Q: The target is a GATA-type domain-containing protein from Acidobacteriota, with this sequence: MAKSYYVGMELEAPCGRCKGETRHRIHTITDGTPERLICNSCGSVHKFRPERPAKPEAAPRAPRMATQAAPKPTASPSRFQELMIAEQAGAKAQPYSAAQRWDEGMWMDHPSFGLGRVQRRASRKVEVLFREGLKTLISA

The starting binder is this nanobody, with both chains numbered sequentially: QLQLVESGGGLVQAGGSLRLSCTASGSADRFGWFRQGPGKEREFVAVILKRGSSQYYVDSVKGRFTISRDNAKNTLYLQMNSLKSEDTAVYYCAAFNNGGPNRQYWGKGTRVTVSS

Computed backbone of the complex, before any changes:
Amino acid sequence: MAKSYYVGMELEAPCGRCKGETRHRIHTITDGTPERLICNSCGSVHKFRPERPAKPEAAPRAPRMATQAAPKPTASPSRFQELMIAEQAGAKAQPYSAAQRWDEGMWMDHPSFGLGRVQRRASRKVEVLFREGLKTLISA
Amino acid sequence: QLQLVESGGGLVQAGGSLRLSCTASGSADRFGWFRQGPGKEREFVAVILKRGSSQYYVDSVKGRFTISRDNAKNTLYLQMNSLKSEDTAVYYCAAFNNGGPNRQYWGKGTRVTVSS
Repeated sequence: MAKSYYVGMELEAPCGRCKGETRHRIHTITDGTPERLICNSCGSVHKFRPERPAKPEAAPRAPRMATQAAPKPTASPSRFQELMIAEQAGAKAQPYSAAQRWDEGMWMDHPSFGLGRVQRRASRKVEVLFREGLKTLISA
Repeated sequence: QLQLVESGGGLVQAGGSLRLSCTASGSADRFGWFRQGPGKEREFVAVILKRGSSQYYVDSVKGRFTISRDNAKNTLYLQMNSLKSEDTAVYYCAAFNNGGPNRQYWGKGTRVTVSS
């Protein structure tokens, strides 16, 4: 078994609060075995339950263990590339201005960060996914 | 009215190179290349932003294609290296200005055929 775990590693696990399989991040490790996980969907902390007898163990290889398209991981760099292509970001982008209203799904052309997609809005702030990662910007 | 004229298409052997050019009659906020293969929808290839000169590519051409621009000549380039038969398509130059859909401009296209 070439499995290794590390703090911050993501894997799928059952979440009692979400009532199903969700993405979790390993919170603590004891003797090379995960002890506690944080659910990325609800933020609950759970004990790790290793009940996979014969299934291929979730590979803890440095890979982004995020299954593609599982919960909506809005900060992934590979997610940026997928959205940019699927949504024709180059054609849709508008110049960033803090005086403009920005809503989820809009694309911006930022003078410093390039193409970015608005992932969510809270009041006058938006979280925007760029190639280099998620950033918080002002919106009208 | 912005006009875009592509050139540089042709027949090339697999593994070869071509450089496409697109001369614009004016400036735009973003320039890009798109392509349409036989029986396929038009797909994104590359885009270059006016400010910051950031470049973005579809995965299938990364490392092989390079978009660039010469602002003094209002000319956009697509250097295509290590060409594959899957790159056979009509290549379109596009320009995008900020605002609604009436601010997209397209060239007539230039045909690229990659023989195996």

A: The structures and the effects on binding are all computed, not measured, and may be mistaken.

Q: The first step is N98->Y in the binder. What does it do?

A: Predicted binding is weaker. N98 rests against the target's P95, in a loop, and with tyrosine there the nanobody has no reliably placed pose. Aromatic rings often stack well on proline, but this spot may suit a smaller side chain. The starting design remains the template on which the next mutation is made.

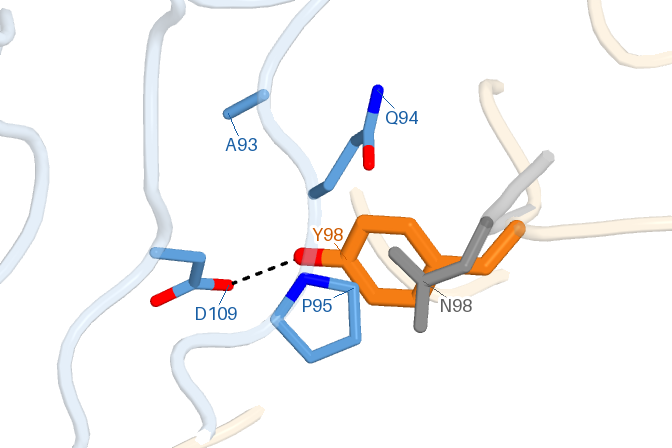
N98->Y near target A93, Q94, P95 and D109, with the old side chain in gray, the new one in orange and target residues in blue. Each close-up shows one of several predicted models, with close polar atoms joined by dashes; the text follows the consensus of the predictions, so the two can differ.

Q: What about F96->I in the binder?

A: That makes predicted binding much weaker. The ring of F96 lies against A91, in a target helix, and the variant cannot be positioned with confidence. Isoleucine is also hydrophobic, so the likely issue is shape: a short, branched side chain cannot cover the alanine as a broad, flat ring does.

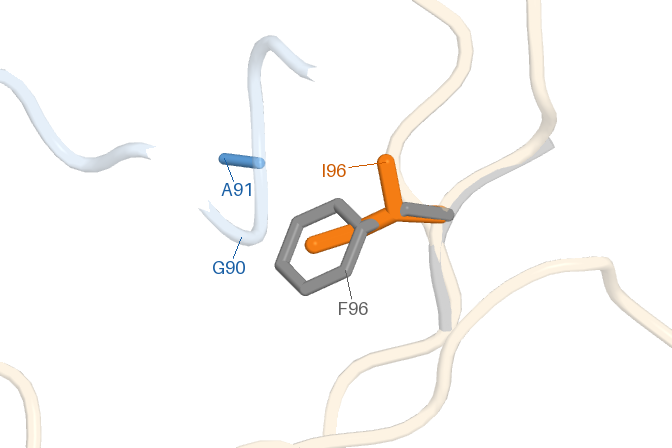
F96->I beside target G90 and A91, with the variant laid onto the template's pose.

Q: How does the binder fare with Q55->E?

A: Predicted binding is much stronger, and this variant becomes the template. Both glutamine and glutamate hydrogen-bond through their backbone to the target's R131, so the contacts do not explain the gain. One possibility is that glutamate, nearly the same size but negatively charged, adds a longer-range attraction to that positive arginine.

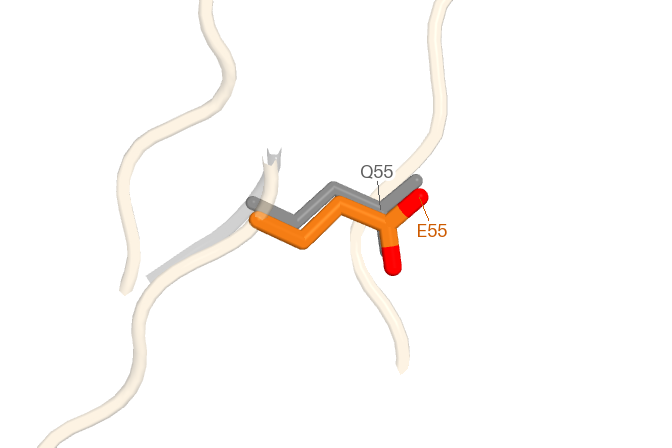
Q55->E, with no target residue close enough to be drawn.

Q: And its neighbor in the binder, Y56->L?

A: With leucine, predicted binding is far weaker. Y56 nestles against the target's F80, M84, L115 and R131 and hydrogen-bonds to the backbone of L115, linking a helix, a strand and a loop. The variant has no dependable pose. Leucine lacks both the ring and the hydroxyl, and probably cannot span that surface. Y56 stays.

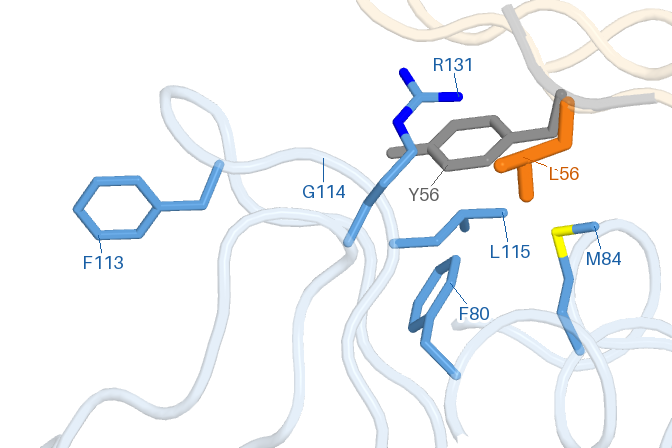
Y56->L among target F80, M84, F113, G114, L115 and R131, with the variant laid onto the template's pose.

Q: What happens with L49->T in the binder?

A: The result is much weaker predicted binding. L49 sits against the target's G114 and L115, where a loop meets a strand, and threonine leaves the binder's placement uncertain. Being shorter and partly polar, it presumably fails to supply the nonpolar surface that leucine presents there. The template keeps L49.

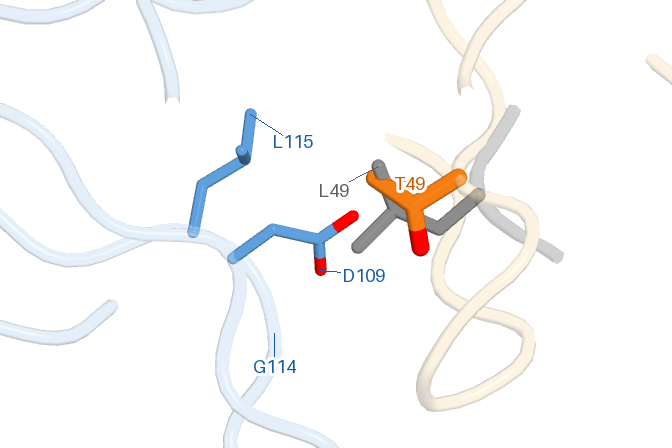
L49->T near target D109, G114 and L115.

Q: The next step is V47->Y in the binder. How does it compare?

A: Predicted binding is stronger, so Y47 joins E55 in the template. Valine touches only the target's G90. Tyrosine keeps that contact, reaches M84 and hydrogen-bonds to the backbone of G90. Glycine has no side chain to shield its backbone, which may help a long ring with a polar tip fit here. Elsewhere, binder D59 stops packing against target Q81, apparently a tolerable cost.

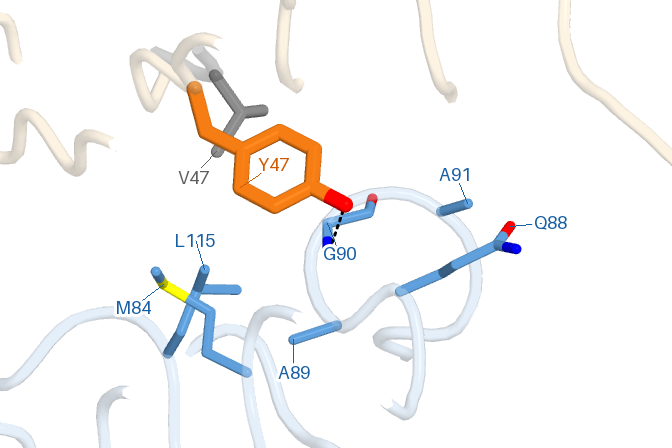
V47->Y with target M84, Q88, A89, G90, A91 and L115.

Q: What does the binder mutation Q104->W do?

A: It leaves predicted binding far weaker and is not kept. Q104 only grazes the target's A91, yet with tryptophan no trustworthy pose emerges. So light a contact says little about why. The bulky double ring may crowd the target helix or nearby binder residues.

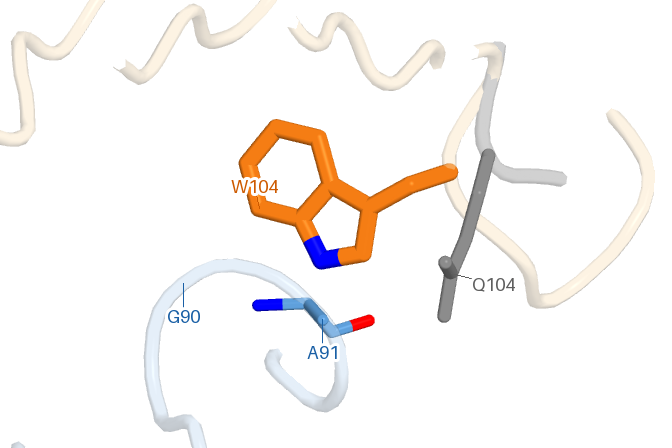
Q104->W beside target G90 and A91, with the variant laid onto the template's pose.

Q: And L49->M in the binder?

A: Predicted binding is weaker than the template's, so leucine stays. Methionine still meets the target's L115 but loses leucine's contact with G114. It preserves the hydrophobic character, which suggests that leucine's compact, branched shape also matters, and that a flexible, straight chain fills the space less well.

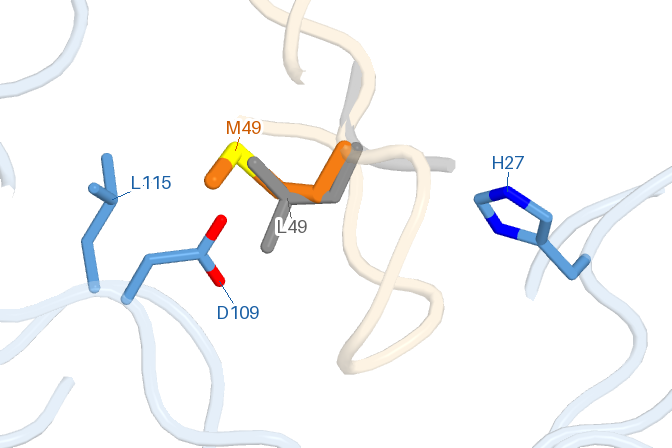
L49->M near target H27, D109 and L115, with the old binder laid onto the new pose.

Q: What comes of G100->K in the binder?

A: This step gives stronger predicted binding, and K100 is carried forward. Glycine has no consistent contact with the target, and lysine only brushes the target's Q94. The clearer changes are nearby: the backbone of binder G99 now hydrogen-bonds to Q94, and binder N102 to the backbone of target A91 and K92. Replacing a flexible glycine may settle the binder's loop into a shape that lets those neighbors engage.

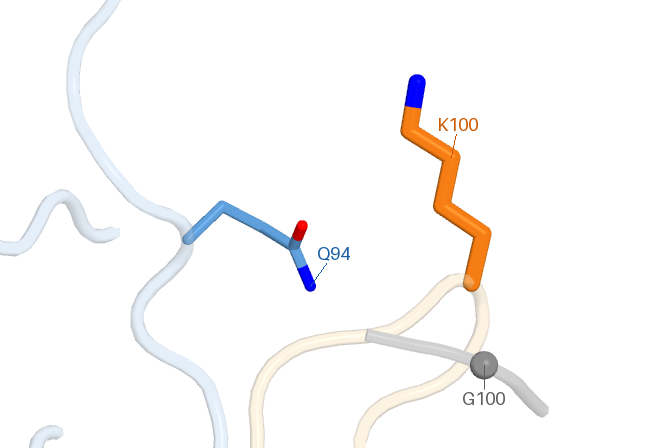
G100->K beside target Q94, with the old binder laid onto the new pose.

Q: How does L49->N in the binder turn out?

A: Predicted binding becomes much weaker, and the template is unchanged. Asparagine gives up leucine's packing against target G114 and L115 and merely skims D109. The pose shifts: binder R30 loses its salt bridge to target D109 and its packing against G90, while binder Y47 trades target M84 for L115. A polar residue on this nonpolar patch seems to unsettle the surrounding interface.

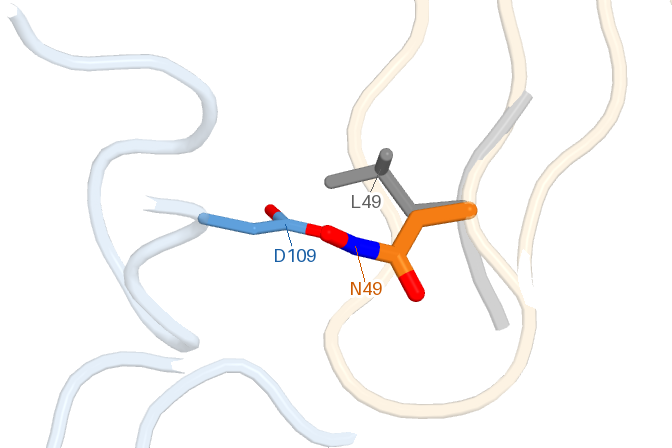
L49->N beside target D109, with the old binder laid onto the new pose.

Q: What is the effect of Y47->F in the binder?

A: Phenylalanine makes predicted binding weaker. In the template, Y47 lies against target M84, A89 and G90 and hydrogen-bonds to the G90 backbone. F47 retains only the packing against G90. Binder F96 also loses touch with G90, though binder L49 gains contact with target D109. The side chains differ only by a hydroxyl, so its hydrogen bond plausibly holds the ring in place. Y47 is retained.

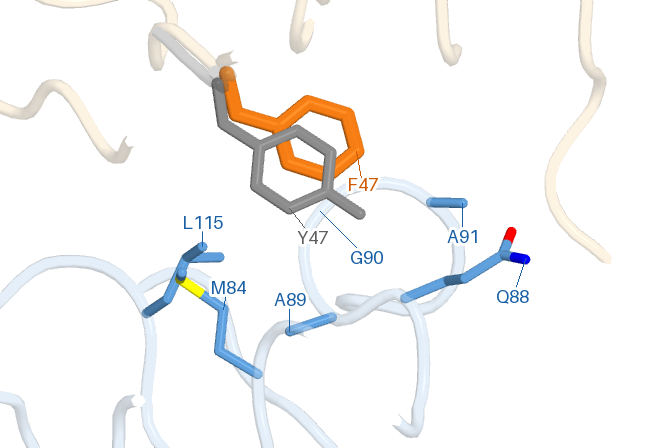
Y47->F with target M84, Q88, A89, G90, A91 and L115.

Q: And the binder mutation S53->I?

A: Predicted binding is about the same. Serine makes only glancing contact with the target's loop residues S112, F113, G114 and R131, and isoleucine has no lasting contact at all. Those light touches appear to contribute little. With nothing gained, the template keeps S53.

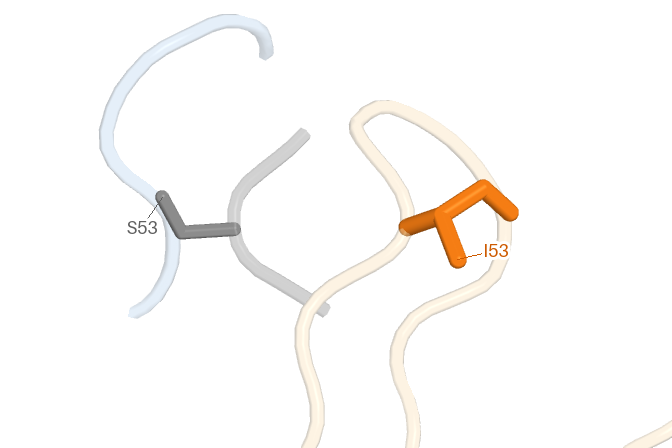
S53->I, with the old binder laid onto the new pose and no target residue close enough to be drawn.

Q: What follows from N102->Y in the binder?

A: Far weaker predicted binding follows, so N102 stays. Asparagine hydrogen-bonds to the backbone of target A91, K92 and A93, as well as to Q94. Tyrosine keeps the bond to A91 and leans against it, but loses the rest, and the bond from binder G99 to target Q94 goes too. A small amide can both donate and accept hydrogen bonds at close range, which probably suits this stretch of backbone better than a bulky ring.

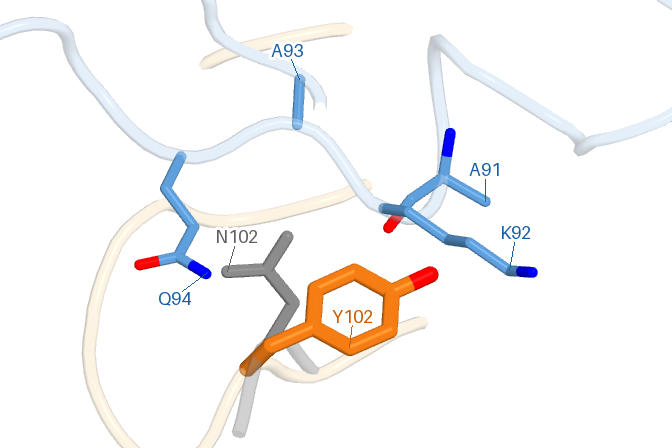
N102->Y alongside target A91, K92, A93 and Q94.

Q: How does the binder respond to R30->Y?

A: Its predicted binding is much weaker. R30 lies along target G90 and A93, hydrogen-bonds to their backbones and forms a salt bridge with D109. With tyrosine, the complex has no convincing arrangement. The ring carries no positive charge and is unlikely to reproduce arginine's spread of hydrogen bonds, though this step cannot separate those losses. R30 remains.

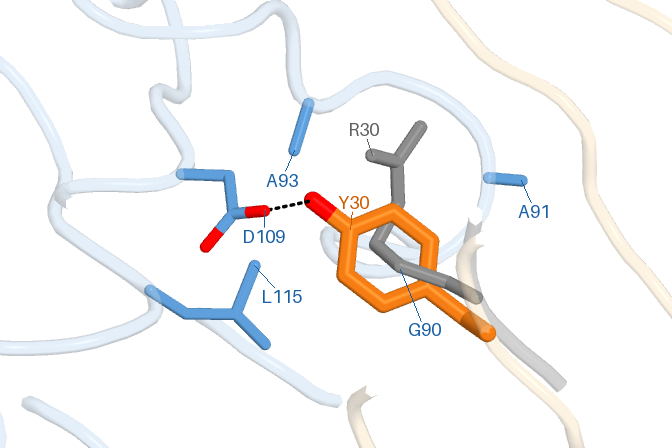
R30->Y among target G90, A91, A93, D109 and L115.

Q: What does N98->Y do now that the binder carries Y47, E55 and K100?

A: Predicted binding is again weaker, and N98 is kept. This time tyrosine has a defined place: it preserves asparagine's contact with target P95, adds packing against Q94 and hydrogen-bonds to D109. Those added contacts do not account for the outcome, but the agreement between both templates suggests that asparagine suits the position better.

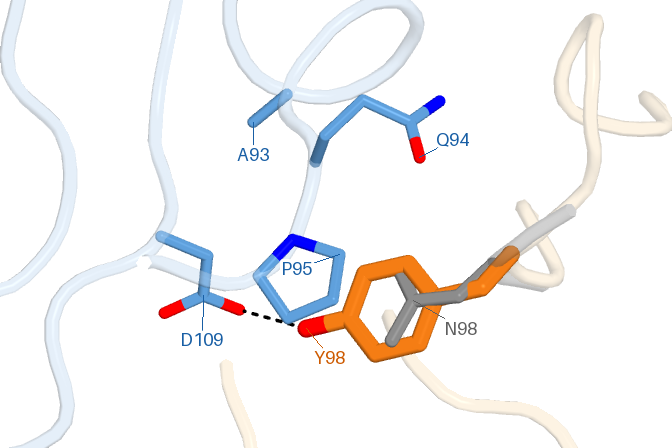
N98->Y near target A93, Q94, P95 and D109.

Q: And L49->F in the binder?

A: Here predicted binding comes out weaker, so the mutation is dropped. Phenylalanine keeps contact with target L115 but presses against D109 in place of G114, and binder R30 loses its salt bridge to D109. Binder D59 gains a backbone hydrogen bond to target Q81, evidently too little to compensate. The larger ring may intrude on the space the salt bridge needs.

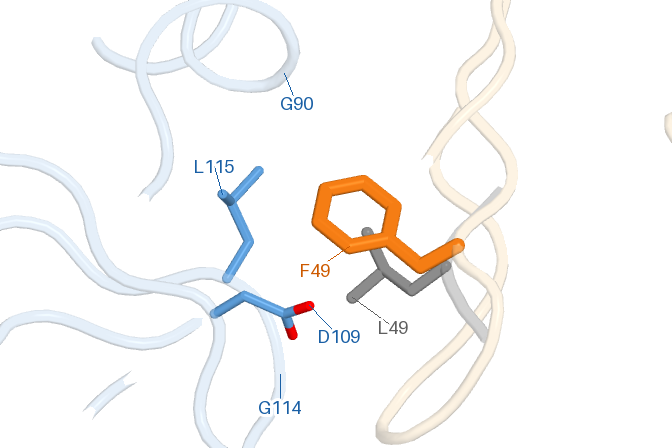
L49->F near target G90, D109, G114 and L115.

Q: Which design is best overall?

A: It is the template carrying V47->Y, Q55->E and G100->K. Its predicted binding is much stronger than the starting design's, and its interface is modelled with confidence. Its sequence is: QLQLVESGGGLVQAGGSLRLSCTASGSADRFGWFRQGPGKEREFVAYILKRGSSEYYVDSVKGRFTISRDNAKNTLYLQMNSLKSEDTAVYYCAAFNNGKPNRQYWGKGTRVTVSS

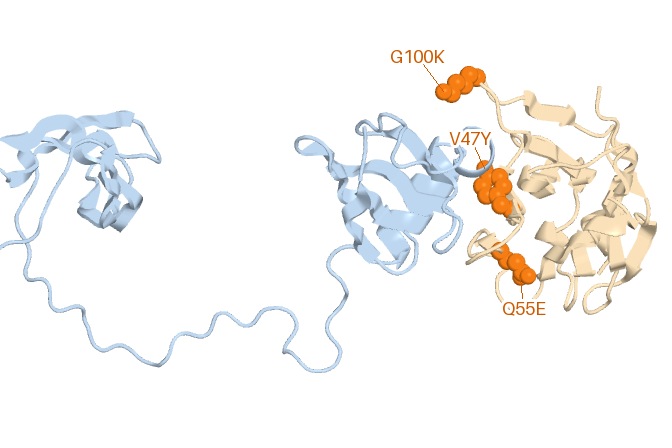
The whole final complex, with the target in pale blue, the binder in pale orange and the side chains that differ from the start as orange spheres.

Q: What does this target want from a binder?

A: The predictions favor aromatic side chains against the target's helices: binder Y56 across target F80, M84 and the adjoining L115, binder Y47 with its hydroxyl at target G90, and binder F96 over target G90 and A91. Binder F44 also meets target M84 and I85, though no step tests it. At binder position 49 they favor leucine, with methionine and phenylalanine costing less than polar threonine and asparagine.

Among the binder's polar residues, they favor R30 to pair with target D109, and both R30 and the small amide of N102 to bond with the target's backbone from G90 to A93. They also prefer glutamate at binder position 55, possibly for its charge, and lysine over glycine at 100, possibly for loop shape.

They argue against replacing the binder's rings at 56 and 96 with aliphatic side chains, disturbing the salt bridge, or putting bulky aromatics at binder positions 30, 98, 102 and 104, even where a ring adds contacts.